Minibinder variants against a Dyadobacter DUF4174 protein

The target is a DUF4174 domain-containing protein from Dyadobacter, possibly a single domain of the full protein.

Target sequence: MKIIFGIMVATLIAAESPRQVLLFYTNSGLTKQKSQMAIFDAHQKDMIERDINVQRFPFSGKNLSAWKKWDIDSTASFTFILVGRDGSEKLRSSEVVSAEKLFGLIDAMPMRKNEIKRSRGNNPK

Starting minibinder, 67 residues: SAELERYLFELFLAGSITIEQYAQFIVELRAMAGEGVENFDYKGFTEAEQARLRELFPKYEAELAAQ

Computed backbone of the complex, before any changes:
């Protein structure tokens, strides 16, 4: 009973949440937000391969709960948050994050290294 | 919600947002709940701030309605 129930719970927990990029910005951060989106648009295949969703949260009444939840500094014009598949914060930046930094950080994660090995194999000859 | 309005008030007191931003966000939050600002509690604001809010609230209500 206990082992069977634990296996079922682990299976449900193992259902994959995508990686999340959360962008928080004020009006003065619109240039940074646009630059960041341009990077994502230029690297769409790499974003899809790494299962990265992007969510945008302009500073407004509509988004206040998200700003409070992530403890975003409202005096910063722009905040970038990377959230891992486990829901934990992996990166917080007040500056635009380059594709090299974003993908390099993700590719160094143990879960990502295992995903790469499984999807490509060792390619023995 | 009362929690988010308290959060906004704390941001205003800390100087993290202007009175204009504060008023705009109050209007937006209340509109999401189908509410106006008629029952807004002006306690805790100076007389000058209260006068400014009474000026700003109708402005932001009109702007929101025009969207």

The site on the target is a short helical stretch carrying G61, K62, L64, S65, W67 and K68, bordered by the loop residues T26, F59, S60, S74 and T75. All structures and outcomes here come from computational prediction, and none has been measured in a laboratory.

In the starting design, helix 1 of the binder lays L4, Y7 and L8 against target L64. L4 also reaches target S65, while Y7 and E3 lie against target K68, E3 forming a salt bridge. I17, in the following loop, rests on target F59. In helix 2, F25 covers target F59 and S60, E28 hydrogen bonds to the backbone of target G61, and L29 and M32 meet target G61 and K62, respectively. Each candidate is made from and compared with the reference, the best design so far, which at first is the starting design.

1. F25R and E28H together, both in helix 2, lower predicted affinity. The candidate cannot be placed reliably on the target, so only the old contacts guide us. A charge replaces the ring covering target F59 and S60, and the carboxylate bonded to the target G61 backbone disappears. Either could be responsible.

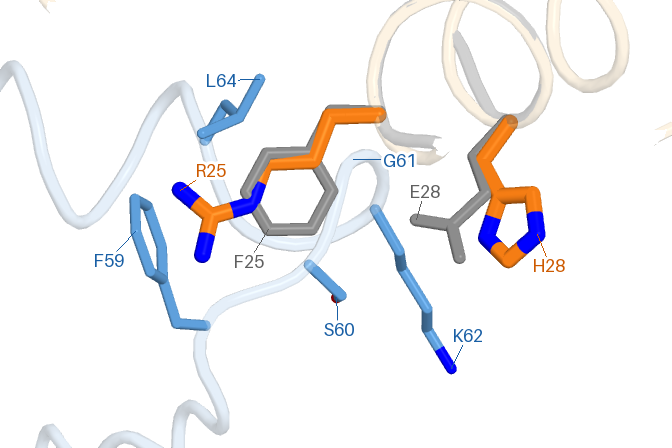
F25R and E28H laid onto the reference pose near target F59, S60 and G61, with old side chains gray, new ones orange and target residues blue. Each close-up shows one of several predicted models, with close polar atoms joined by dashes; the text goes by what most predictions agree on, which may be fewer bonds.

2. With E3D in helix 1 and E28G in helix 2, predicted affinity is lower, and no dependable binding mode emerges. Aspartate keeps the charge but may be too short for the salt bridge to target K68. Glycine has no side chain to reach target G61 and tends to destabilize helices. The two effects cannot be separated.

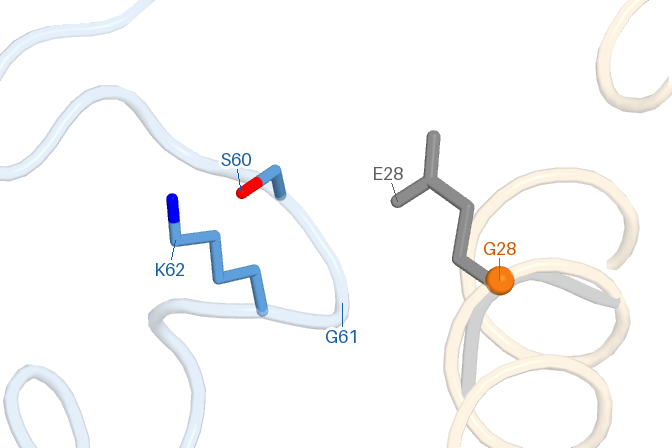
E28G overlaid on the reference pose beside target S60, G61 and K62.

3. S16K, in the binder's loop, raises predicted affinity. The serine only grazes target S74 and T75, whereas the lysine residue makes a backbone hydrogen bond with S74 and lies against T75. Its long side chain probably helps settle one loop against the other. This candidate becomes the reference.

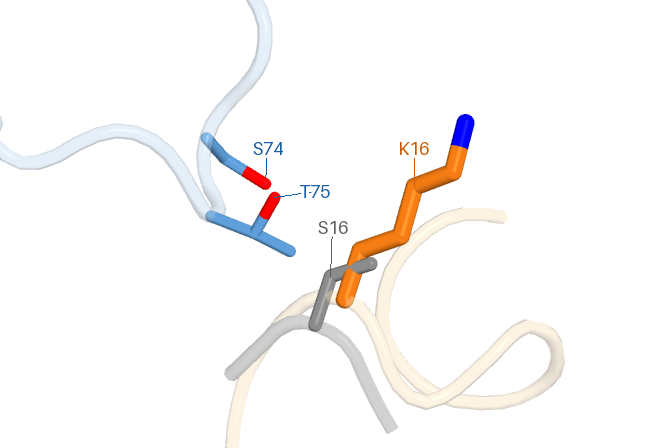
S16K with target S74 and T75.

4. Combining L13K in helix 1 with F25L in helix 2 gives much higher predicted affinity. Position 13 has no persistent target contact before or after, and L25 touches target F59, S60 and L64, just as F25 does in the reference. Elsewhere, binder M32 gains target G61 and binder L4 leaves target S65. The smaller, nonaromatic leucine may let helix 2 seat better, but a contribution from K13 cannot be excluded. Both mutations are carried forward.

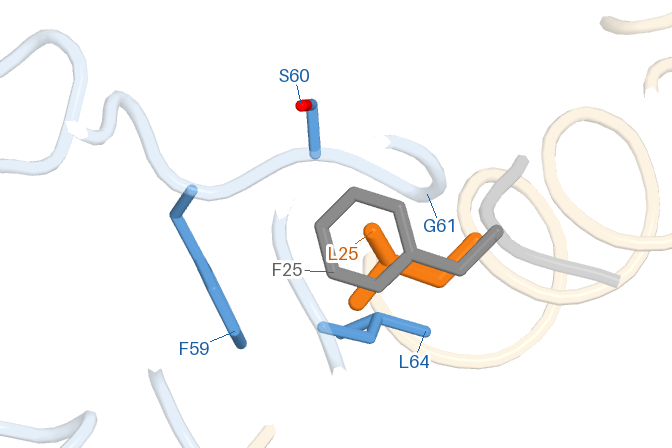
F25L among target F59, S60, G61 and L64.

5. E28K reverses a charge in helix 2, and predicted affinity is far lower. The complex has no convincing geometry. Glutamate can accept a hydrogen bond from the backbone amide of target G61, which the lysine side chain cannot do, and a positive charge may also sit poorly near target K62. E28 stays.

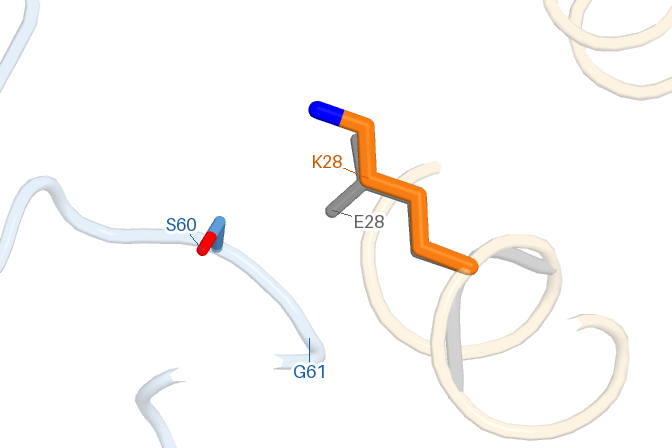
E28K superimposed on the reference pose next to target S60 and G61.

6. Two methionines in helix 2, Q21M and L25M, bring higher predicted affinity. Where Q21 only brushes target F59, M21 packs against it, and M25 retains the leucine's contacts with target F59, S60 and L64. Flexible, sulfur-containing side chains suit aromatic surfaces, so fuller burial of that ring is a plausible reason. The pair enters the reference.

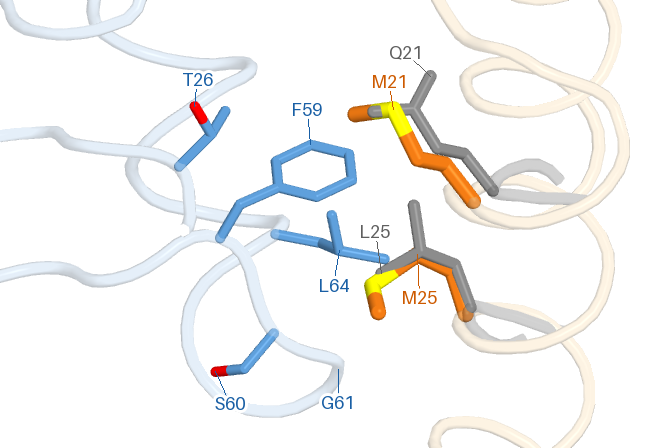
Q21M and L25M with target T26, F59, S60 and L64.

7. For M25R with E28Q, predicted affinity is much lower, and the binder's placement becomes uncertain. Arginine brings charge to the nonpolar patch formed by target F59 and L64. Glutamine could still accept a hydrogen bond from target G61, though it is a weaker acceptor than glutamate. This candidate alone does not apportion the loss.

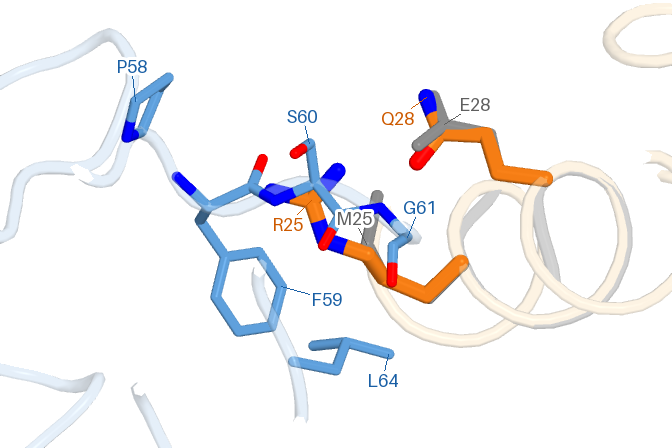
M25R and E28Q laid onto the reference pose near target F59, S60, G61 and L64.

8. M21Q and M32E, both on helix 2, leave predicted affinity lower than that of the reference. Q21 loses steady contact with target F59, and E32 keeps target K62 but lets go of G61. Binder L4 and Y7 pick up target S65 and L64, respectively. Apparently neither those gains nor an acid beside a lysine makes up for the methionines' packing.

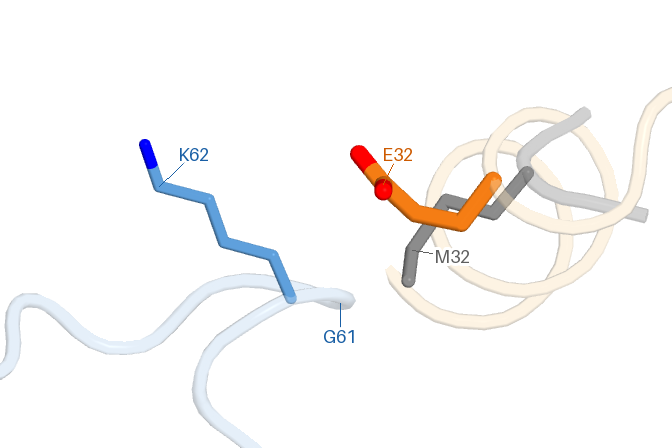
M32E beside target G61 and K62.

9. After the loop mutation K16L, predicted affinity is far lower. Leucine nevertheless preserves the backbone hydrogen bond with target S74 and the packing on T75, so the local contacts do not explain the drop. Farther away, target L64 loses binder M25 and gains binder Y7. This could reflect a shift of the whole binder, or lysine may simply suit a partly exposed edge better.

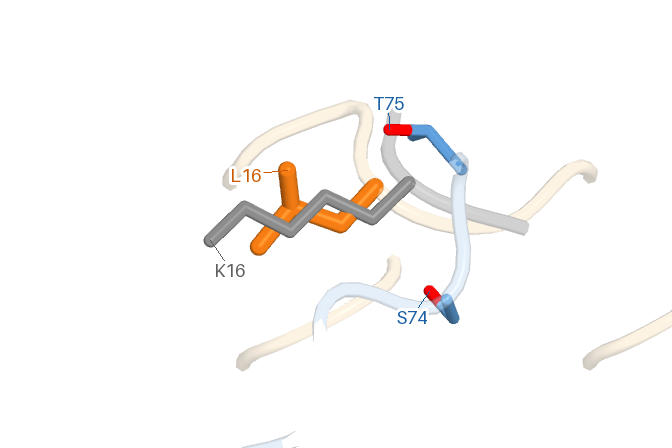
K16L with target S74 and T75.

10. L4Q and Y7T in helix 1 sharply lower predicted affinity, leaving no trustworthy model of the complex. In the reference, L4 rests on target L64 and Y7 lies along target K68. A polar glutamine and a short, branched threonine probably cover these side chains poorly, and threonine is also a modest helix former.

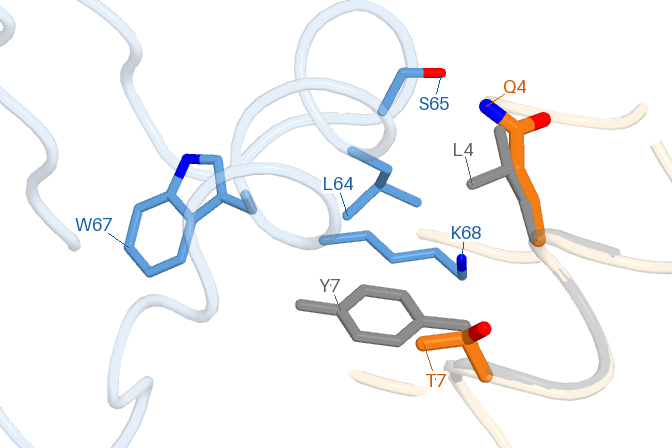
L4Q and Y7T overlaid on the reference pose with target L64, S65, W67 and K68.

11. With M25R alone, predicted affinity is much lower, and the binder finds no well-defined position. This isolates a mutation from candidates 1 and 7: arginine is damaging even with E28 intact. The likely cost is burying a charged group where methionine covers target F59, S60 and L64.

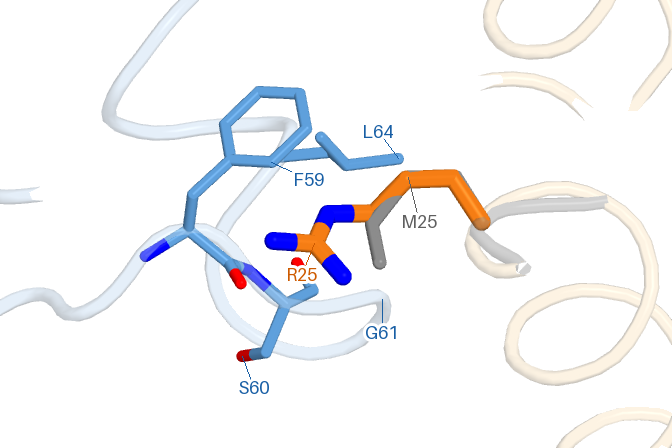
M25R superimposed on the reference pose among target F59, S60, G61 and L64.

12. Pairing L8V in helix 1 with E28Y in helix 2 yields far lower predicted affinity. V8 still touches target L64. Y28 lies against target G61 and K62 but lacks the glutamate's hydrogen bond, and binder M32 loses its hold on those same residues. The ring seems to crowd out its neighbor, although the shorter valine may share the blame.

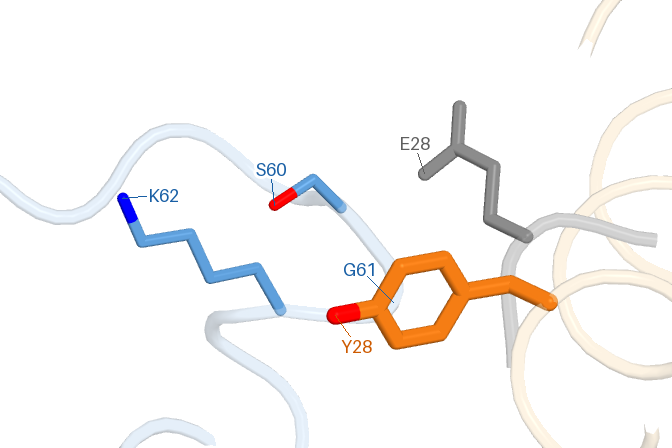
E28Y with target S60, G61 and K62.

13. When helix 1 carries L4S and Y7R, predicted affinity is much lower. The new contacts cannot be assigned with confidence. Serine is probably too small and polar to replace leucine on target L64, and arginine would put a positive charge beside target K68, where tyrosine offers a flat packing surface.

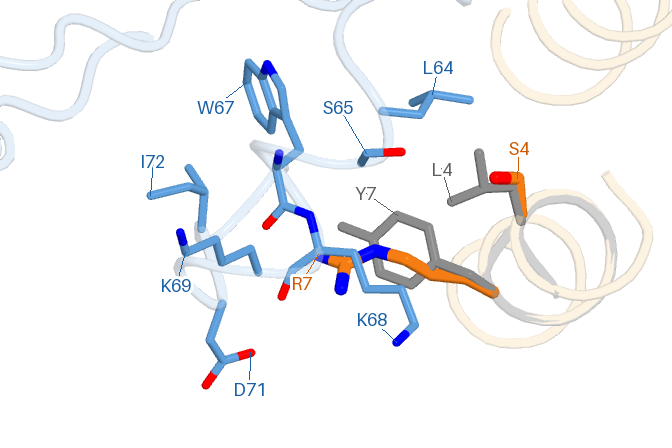
L4S and Y7R laid onto the reference pose near target L64, S65, W67 and K68.

14. L4Y in helix 1 and I17L in the loop lower predicted affinity substantially. L17 stays on target F59, as the isoleucine does, but Y4 meets target S65 instead of L64. Binder E3 also loses its packing on target K68, and binder M25 its contact with target L64. The pattern suggests that the bulky tyrosine disturbs the fit, though neither mutation is tested alone.

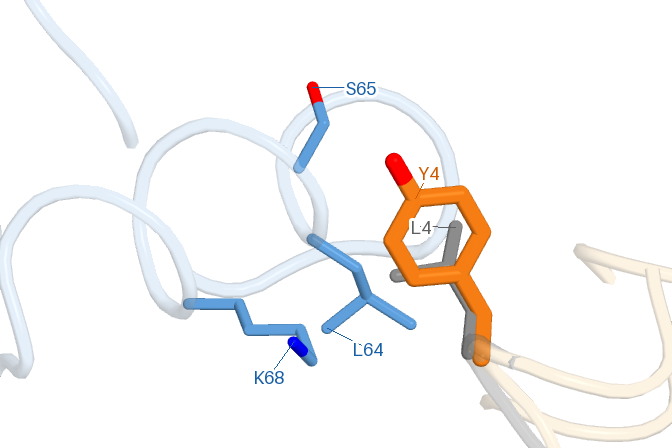
L4Y with target L64, S65 and K68.

15. Y7Q and L29Y, in helices 1 and 2, give much lower predicted affinity and no reliable docking arrangement. Glutamine removes the ring lying along target K68. L29 sits against target G61 and L64, and since glycine allows a very close approach, there may be no room for tyrosine.

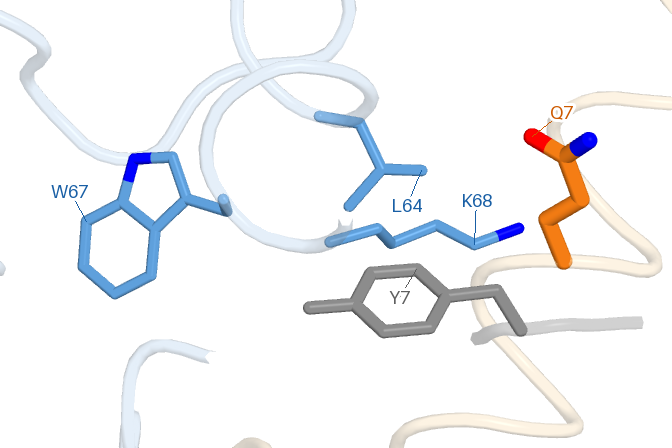
Y7Q near target L64, W67 and K68.

16. With I17K in the loop, predicted affinity is far lower, and the binding geometry is unresolved. Isoleucine gives target F59 a compact hydrophobic partner, which a flexible, charged lysine presumably cannot replace. Lysine thus suits position 16, facing the polar target S74 and T75, but not the next position along.

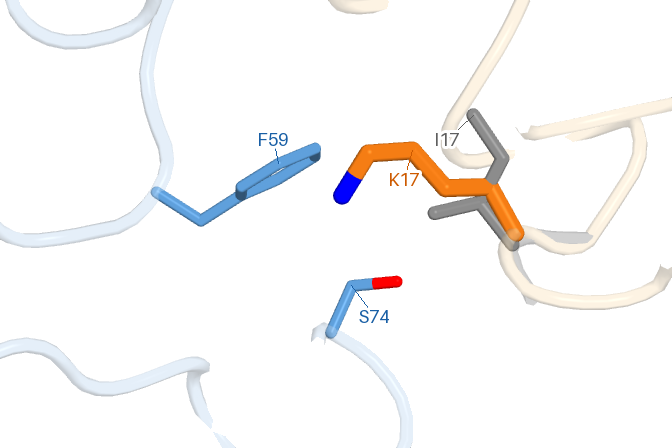
I17K overlaid on the reference pose with target F59 and S74.

The best design overall is candidate 6. It differs from the start by L13K, S16K, Q21M and F25M, its predicted affinity is much higher, and its interface is modelled with confidence.

Final sequence: SAELERYLFELFKAGKITIEMYAQMIVELRAMAGEGVENFDYKGFTEAEQARLRELFPKYEAELAAQ

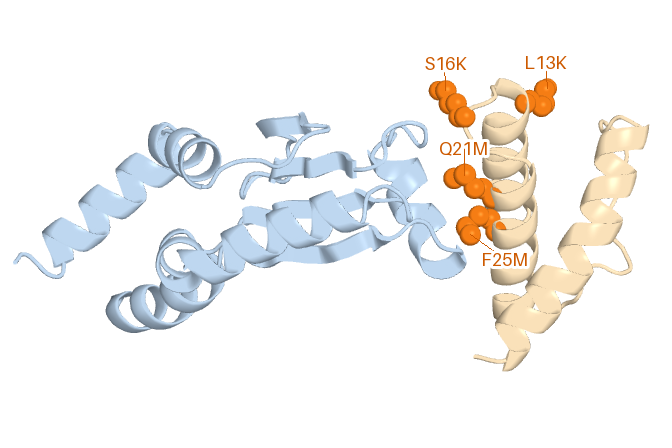
The whole final complex, with the target pale blue, the binder pale orange and the side chains that differ from the start as orange spheres.

Against this target, the predictions favor a fitted hydrophobic cover over F59 and L64. Binder I17, M21 and M25 surround the phenylalanine, while L4, L8, M25 and L29 surround the leucine. Position 25 carries leucine or methionine in the better designs, although each arrives with a second mutation. Binder L29 and M32 extend the packing over target G61, with M32 also reaching K62.

Around this core, the predictions favor glutamate at binder position 28 for the target G61 backbone and lysine at 16 for the target S74 and T75 loop. Binder E3 and Y7 supply an acid and a ring for target K68, though the evidence for them comes only from paired mutations. The clearest things to avoid are positive charge at binder positions 17, 25 and 28, and leucine at 16. Paired mutations also argue against small or polar replacements at 4 and 7, and against tyrosine at 4, 28 or 29.